The target is an AraC family transcriptional regulator from Candidatus Methanomassiliicoccus intestinalis, possibly just one domain of it. The site centres on a helix carrying Val56, Glu57, Gln59, Ala60 and Ala61, and the following loop from Gly62 to Pro65. A strand from Arg50 to Phe52 and the terminal Trp82 and Tyr83 extend it. No binding measurements enter this account: every structure and outcome is computed.

Target sequence: MKELTDDEKYNAIVNRNKKYDGVFWFCAKASECYCMPSCKARTPMRQNIRYFDTQVEAQAAGYRPCKRCRPDKFISNPDKKWY

The binder is a nanobody of 126 residues, starting as: QVQLVESGGGLVQAGGSLRLSCAVSGRTRYLLGNGWFRQAPGKEREFVAGISVSGTGVYVADSAKGRFTISRDNAKNSVYLQMDSLKPEDTALYYCAALISTRGGLLRDDNGRLYWGQGTQVTVSS

Modelled complex:
């Protein structure tokens, strides 16, 4: 599996590309929630974005699922092990 | 690197309480948060609760919501899981985890990595 670069992740967020939903997650550093790339919320400034390879990693950092894009309701393909 | 040592597990009657502690030491500069996870025999490890490094962000899994409270004391470099109204199905090996991010190592393998303690056993009898 080819891992995504930071540029690829950022472009997915800017374009709200649903292809990347369930592939990675992100948050703004000051927010209390994490999102999927297709989220309709305003895109954070790039330097304020933090990426997560798994949903559980975001949750372990204390982030809640975004109420707009509802990553907690997304049926994901768990390609990566978090343990 | 980072070290995590859990304590506070034990045998308790259903309806009882336990407080788990996790001492966090080593390289914590890039700590994003801490989580509690658990694994019962024959089951996959599951998320229980997470807390941000500042202590203001908290998320608790549905199975533990209203019964378990995660907190931290950064002066003591410790994370806690207060477990109340315990049930036999809470019986598991409980793991503390740290999520560490390295900005200078924002390569794929170094971004947002979980580190684990050895776990502390919680056994709830009916």
């Amino acid at each position: 599996m080819k891992e995504l670069t930071d540029d690829e992740k950022y472009n997915a967020i800017v374009n709200r590309n649903k292809k990347y939903d369930g592939v990675f997650w992100f948050c703004a550093k000051a927010s209390e929630c994490y999102c999927m790339p297709s989220c309709k919320a305003r895109t954070p400034m790039r330097q304020n974005i933090r990426y997560f390879d798994t949903q559980v990693e975001a949750q372990a950092a204390g982030y809640r699922p975004c109420k707009r894009c509802r990553p907690d309701k997304f049926i994901s393909n768990p390609d990566k092990k978090w343990y | 690197q980072v070290q995590l040592v859990e304590s506070g597990g034990g045998l308790v009657q259903a309806g009882g309480s336990l407080r788990l502690s996790c001492a966090v030491s080593g390289r914590t500069r890039y700590l994003l948060g801490n989580g509690w996870f658990r694994q019962a025999p024959g089951k996959e490890r599951e998320f229980v609760a997470g807390i941000s490094v500042s202590g203001t962000g908290v998320y608790v899994a549905d199975s533990a919501k209203g019964r378990f409270t995660i907190s931290r004391d950064n002066a003591k470099n410790s994370v806690y899981l207060q477990m109340d109204s315990l049930k036999p199905e809470d019986t598991a090996l409980y793991y503390c985890a740290a999520l560490i991010s390295t900005r200078g190592g924002l390569l794929r393998d170094d971004n947002g990595r979980l580190y684990w303690g050895q776990g502390t056993q919680v056994t709830v009898s009916s």

Numbering is sequential along each chain, not by an antibody scheme. Initially, binder Asn34, Ser52 and Val58 make backbone hydrogen bonds to target Ala60, Ala61 and Gly62, respectively. Framework residues Phe37, Arg45, Phe47 and Trp116 cover the helix and the terminal aromatic pair. Each step makes replacements in the template, the best design so far, and is compared with it.

The first step is G50K + L99Q, and predicted affinity falls sharply. Binder Gly50 in CDR2 grazes target Gln59, Ala60 and Gly62, while Leu99 in CDR3 rests against target Phe52, Glu57 and Ala61. The variant has no reliable pose. Lysine may lack room and glutamine may cover the surface poorly, but their effects cannot be separated.

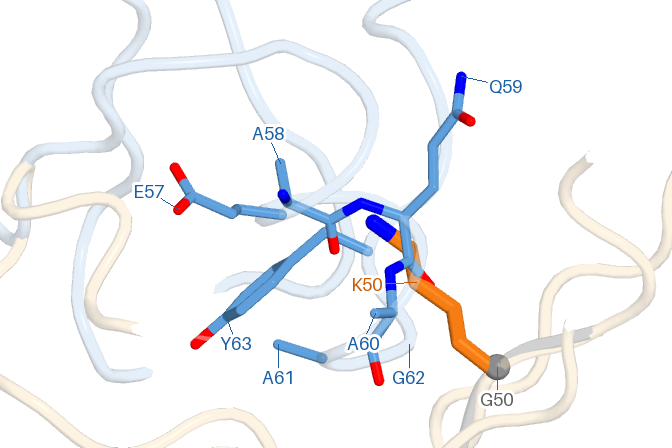
G50K overlaid on the earlier pose near target Gln59 to Gly62, with the old side chain gray, the new one orange and target residues blue. Here and below, any dashes link polar atoms that lie close in one sampled model; the discussion ignores those that don't recur across predictions.

G33R + N34W, in CDR1, is predicted to be severely damaging. Binder Gly33 lies just at the edge of target Ala60 and Ala61, and Asn34 bonds backbone to backbone with Ala60. No dependable complex emerges, plausibly because two bulky side chains obstruct that close approach.

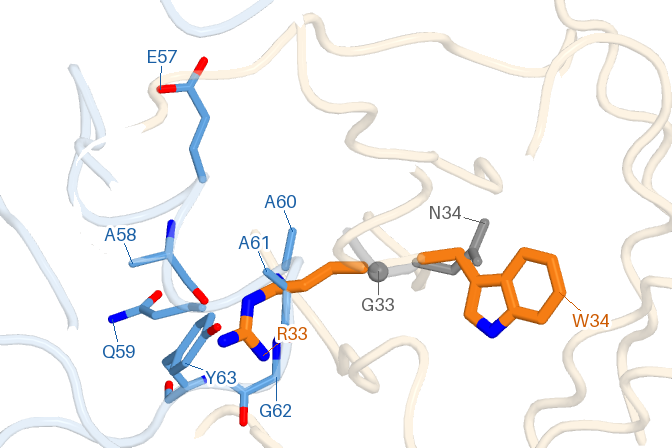
G33R + N34W overlaid on the earlier pose beside target Ala60 and Ala61.

With R113K, predicted affinity falls. Arg113 in the binder's CDR3 only brushes target Glu57, and lysine keeps no lasting target contact. The charge is unchanged, so arginine's reach or shape may matter, although so faint a contact explains little.

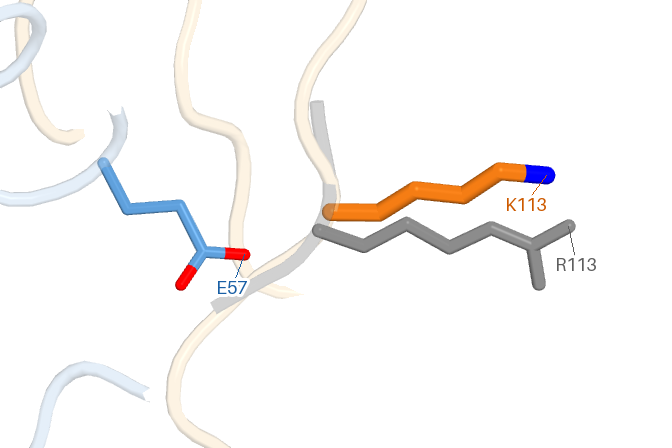
R113K near target Glu57.

V58S is predicted to be advantageous and becomes the template. Binder Val58 in CDR2 has backbone hydrogen bonds with target Gly62 and Arg64; serine retains only the one with Gly62. The contacts do not account for the gain, though a small polar side chain may suit this loop edge.

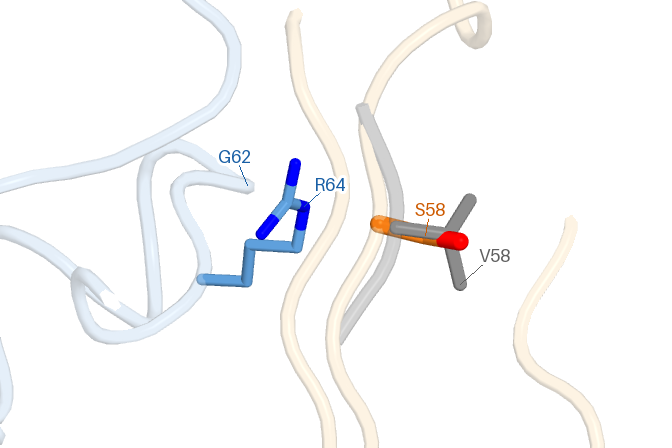
V58S with target Gly62 and Arg64.

Predicted affinity falls with G50N. Where glycine scarcely meets the target, binder Asn50 packs against Gln59 and Gly62 and hydrogen-bonds to the backbone of Gln59 and Tyr63. Other contacts appear, including a salt bridge from binder Asp62 to target Arg70. However, binder Leu32 leaves target Arg50, and binder Phe37 and Arg45 leave target Trp82. Making room for a side chain here may shift the whole interface.

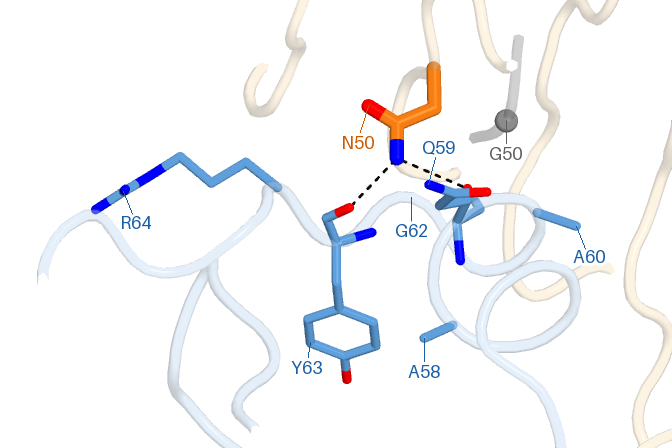
G50N beside target Gln59, Gly62 and Tyr63.

G33M + L99N + R108K + D109N brings a steep fall in predicted affinity. In the template's CDR3, Arg108 lies near the like-charged target Arg46, and Asp109 lies against the like-charged target Asp6. Asparagine could ease the latter repulsion, yet the variant finds no reliable pose. Filling binder position 33 near target Ala60, or losing Leu99's packing on target Glu57 and Ala61, may outweigh any relief.

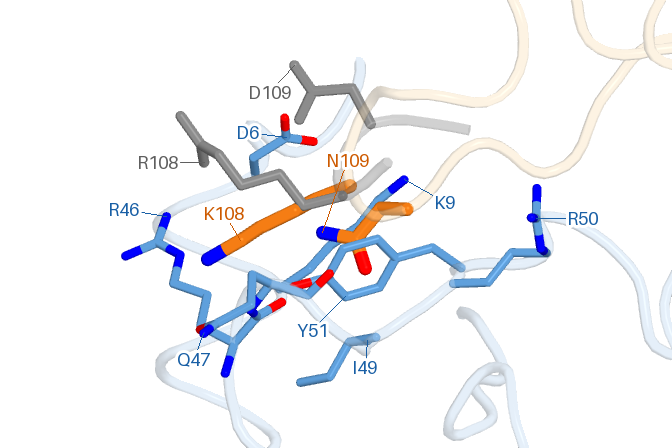
R108K + D109N overlaid on the earlier pose near target Asp6, Lys9 and Arg46.

The CDR2 pair I51L + Y59D is predicted to be highly damaging. Binder Ile51 lightly touches target Gln59 through Gly62, while Tyr59 spreads over target Gln59, Arg64 and Pro65. The variant's placement is uncertain. Aspartate cannot supply a ring's broad packing surface, which is a likely cost, but the leucine may contribute too.

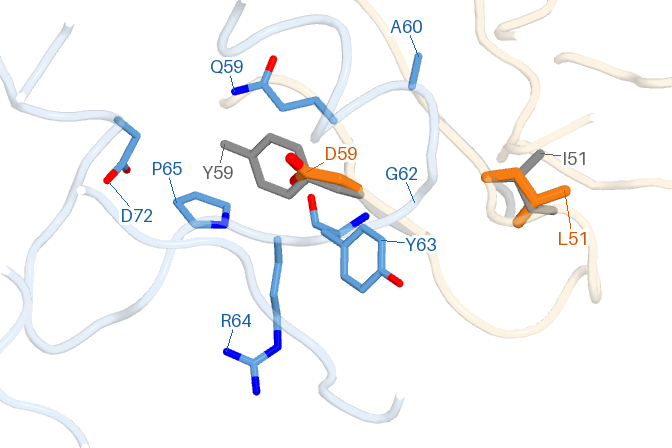
I51L + Y59D overlaid on the earlier pose near target Gln59, Arg64 and Pro65.

For R108Y alone, predicted affinity falls a long way. Tyrosine removes the positive charge near target Arg46 and packs against Arg46 and Gln47, but binder Arg45 loses its backbone hydrogen bond to target Tyr83. The local changes look helpful and do not explain so large a loss; Arg108 evidently offers more than its like-charge encounter suggests.

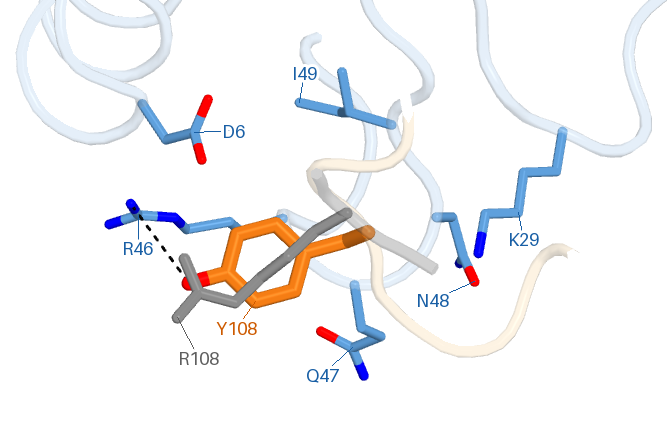
R108Y beside target Arg46 and Gln47.

R113D is predicted to be damaging. Like lysine, aspartate loses the glancing contact with target Glu57. Binder Leu114 and Trp116 gain packing on target Val56, while binder Phe37 and Arg45 lose target Trp82, and Arg45 loses its bond to Tyr83. Since keeping and reversing the charge both fare worse, arginine may specifically help position this end of CDR3.

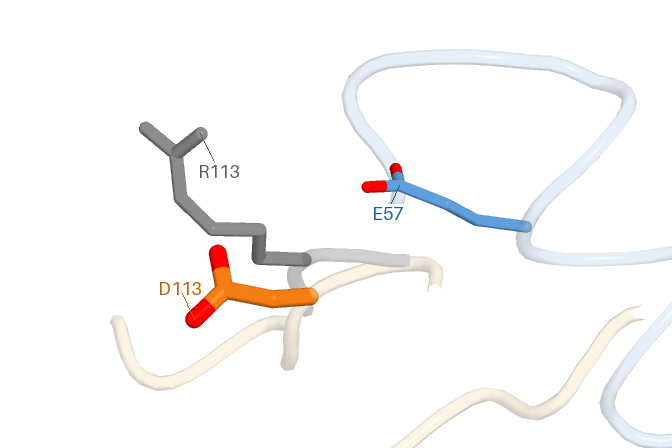
R113D near target Glu57.

Under L32I + G35K, predicted affinity drops heavily. Binder Leu32 in CDR1 leans on target Arg50, and Gly35 just reaches target Ala60. No trustworthy pose remains. A long, charged lysine beside the helix seems the more disruptive replacement, though isoleucine's branching could also alter the loop.

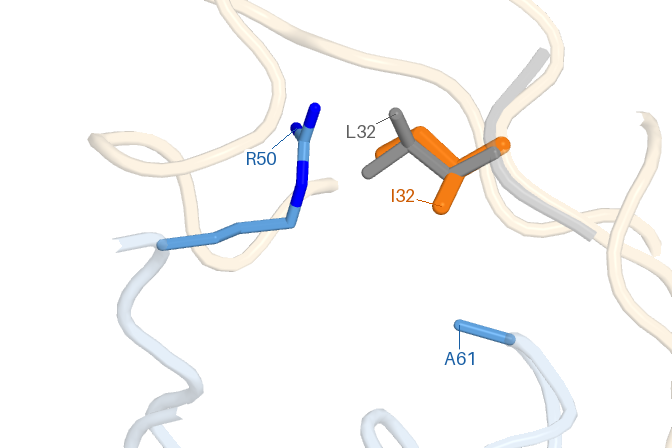
L32I overlaid on the earlier pose near target Arg50 and Ala61.

G33Y + N111F is predicted to be strongly damaging. Binder Asn111 in CDR3 has only marginal contact with target Lys9, Tyr51 and Asp53, a largely polar setting for phenylalanine, and the variant cannot be placed reliably. Arginine, methionine and tyrosine at binder position 33 all accompany this result. That suggests limited space beside target Ala60 and Ala61, although none is tested alone.

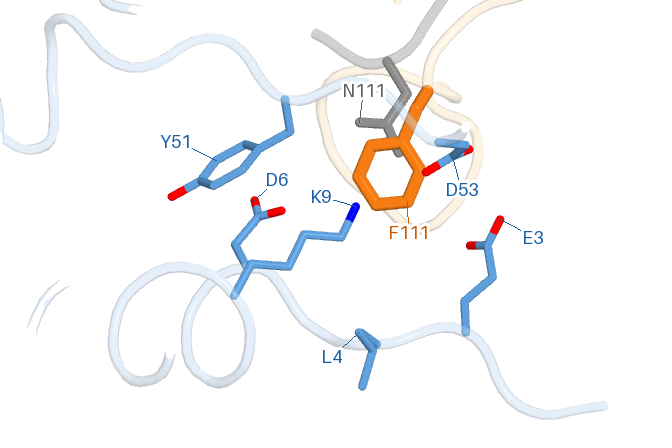
N111F overlaid on the earlier pose near target Lys9, Tyr51 and Asp53.

With G57R + G105S + G112L + L114F, predicted affinity rises, and all four enter the template. In CDR2, Gly57 hardly reaches target Gly62, whereas Arg57 packs against target Glu32, Gly62 and Tyr63 and hydrogen-bonds to Tyr63 and the Ala61 backbone. In CDR3, Ser105 makes a backbone hydrogen bond to target Arg50, where glycine had no persistent contact. Leu112 turns a faint touch on target Glu57 into packing on Phe52 and Glu57. Phe114 covers target Val56, Glu57 and Ala60, where leucine met Glu57 and Trp82.

Binder Leu107 and Arg108 also gain backbone bonds to the target strand, while the salt bridge between binder Asp110 and target Arg50 is among the contacts lost. These glycines apparently have room for side chains, and greater coverage of the helix and its flanks probably helps, but no single replacement can be credited.

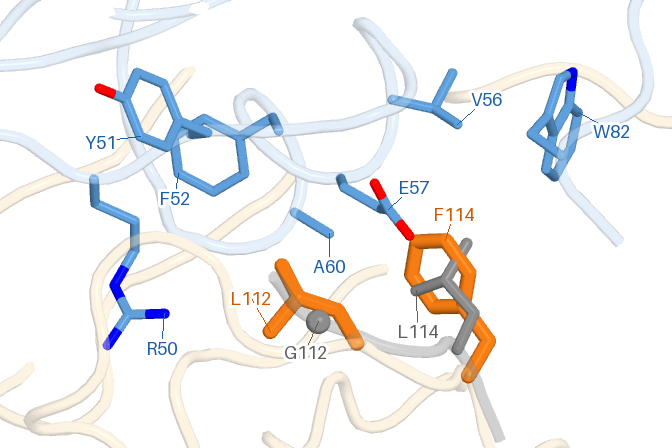
G112L + L114F against target Phe52, Val56, Glu57 and Ala60.

D109R + D110E is predicted to be advantageous, so the template takes both. Binder Asp109 pairs with target Lys9 and packs on Tyr51, but sits near the negative Asp6. Arg109 trades these for a backbone hydrogen bond to Asp6. The longer Glu110 forms a salt bridge with target Arg50, which Asp110 now only skims.

The neighbouring contacts rearrange too. Binder Leu107 exchanges its bond to target Arg50 for packing on Thr5 and a backbone bond with Asp6. Binder Arg108 switches its salt bridge from target Asp6 to Glu3 and leaves the vicinity of Arg46. Together, the replacements appear to match CDR3 better to the target's acidic N-terminal region.

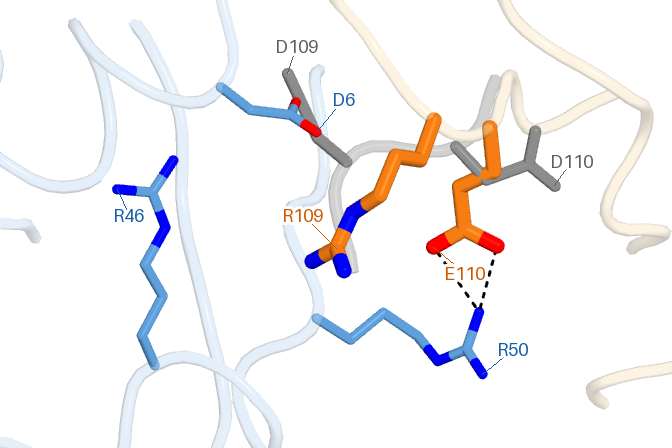
D109R + D110E near target Asp6, Arg46 and Arg50, with the old binder overlaid on the new pose.

Predicted affinity falls steeply with L32Q + G50F + R57Y + F114K. The replacements alter the binder residues that lie against target Arg50, the Glu32 and Tyr63 patch, and the Val56 to Ala60 helix face. They also put a ring at binder position 50, where even asparagine is unfavourable. No credible pose results, and either crowding or lost packing could be responsible.

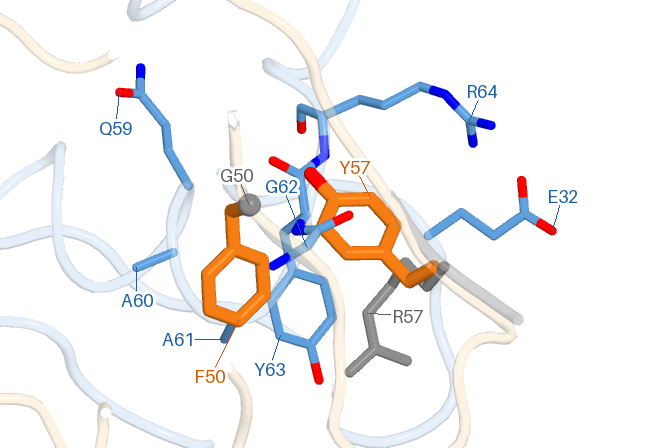
G50F + R57Y overlaid on the earlier pose near target Glu32 and Gln59 to Tyr63.

L32Y + I51E + R57I + E110D is predicted to be very damaging as well, and its complex is too uncertain to read. Isoleucine cannot make binder Arg57's side-chain hydrogen bonds, and aspartate shortens the reach to target Arg50. Tyrosine adds bulk beside that same arginine, while glutamate charges a hydrophobic binder position near target Gln59 to Gly62. Any of these could contribute.

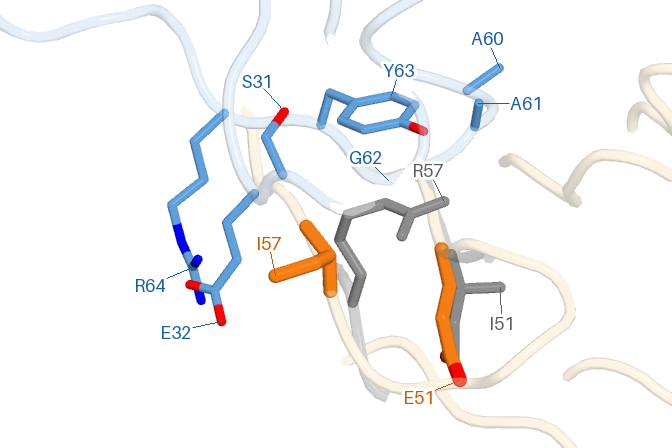
I51E + R57I overlaid on the earlier pose near target Glu32, Ala61, Gly62 and Tyr63.

R57A + Y59T + L107I + L112S produces a large fall in predicted affinity. Of binder Arg57's network, alanine keeps only a light touch on target Gly62. Thr59 still meets target Gln59, Tyr63 and Arg64 but misses Pro65. Ile107 loses target Thr5 and Asp6, and binder Arg108 loses its salt bridge with Glu3. Ser112 hydrogen-bonds to target Glu57 but gives up leucine's packing there and on Phe52. The few new contacts seemingly cannot repay such widespread losses.

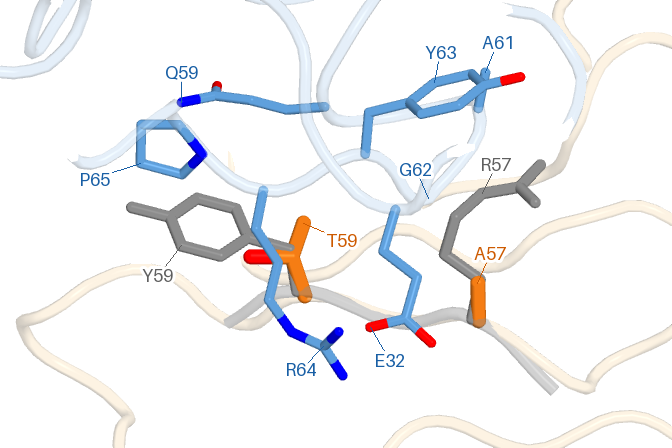
R57A + Y59T beside target Glu32, Gly62, Tyr63 and Pro65.

With Y30G + R108S + R109D + E110L, predicted affinity falls. Binder position 30 has no stable target contact in either form. Ser108 forfeits arginine's salt bridges with target Glu3 and Asp53 and its contacts with Leu4. Asp109 restores a like charge near target Asp6, Leu110 loses the salt bridge to target Arg50, and binder Leu107 detaches from Thr5 and Asp6. This fits the inference that complementary charges hold this stretch of CDR3 in place.

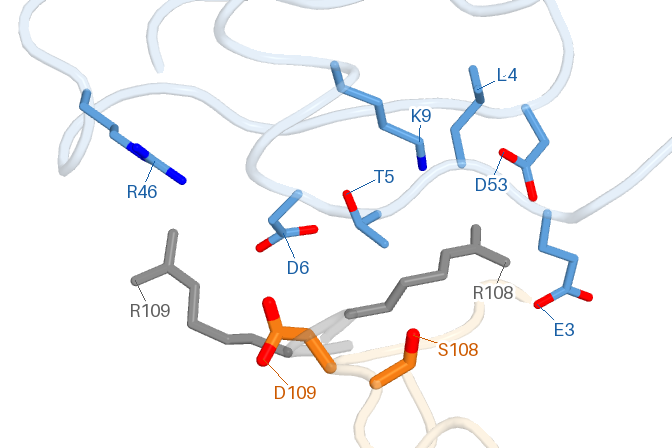
R108S + R109D near target Glu3, Leu4, Asp6 and Asp53.

The best design overall carries G57R + V58S + G105S + D109R + D110E + G112L + L114F. Its predicted affinity is far above that of the start, and its interface is modelled with confidence.

Final sequence: QVQLVESGGGLVQAGGSLRLSCAVSGRTRYLLGNGWFRQAPGKEREFVAGISVSGTRSYVADSAKGRFTISRDNAKNSVYLQMDSLKPEDTALYYCAALISTRGSLLRRENLRFYWGQGTQVTVSS

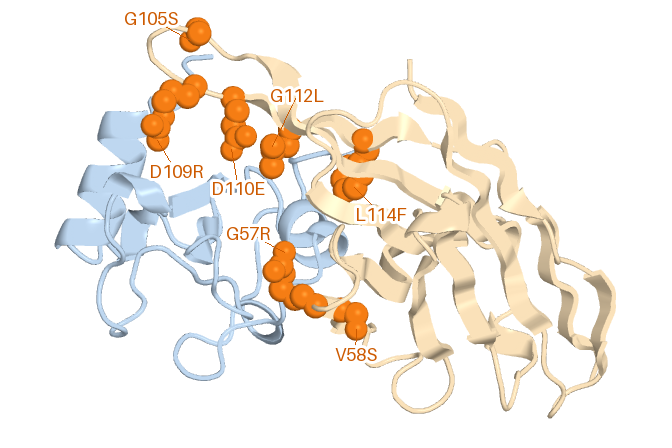
The whole final complex, with the target pale blue, the binder pale orange and side chains that differ from the start as orange spheres.

For this target, the predictions favor hydrophobic cover over the helix and adjoining Phe52, supplied by binder Leu99, Leu112 and Phe114. Framework Phe37, Arg45 and Trp116 hold the target's terminal aromatics, Phe47 meets target Gln59, and Leu32 rests on target Arg50. Along the target's Gly62 to Pro65 loop, they favor a long hydrogen-bond donor at binder position 57, serine at 58 and an aromatic ring at 59. In CDR3 they favor Leu107, Arg108 and Arg109 toward the acidic N-terminal region, Glu110 opposite target Arg50, and retention of Arg113. Many of these preferences rest on grouped replacements; those at 50, 58, 108 and 113 have support from single ones.

The predictions argue against bulk at binder positions 33 to 35 and 50, where the backbones approach closely, against negative charge near target Asp6, and against exchanging the large packing residues for small polar ones. An added local contact is no guarantee of higher predicted affinity, especially when the framework loses its hold on target Trp82 or Tyr83.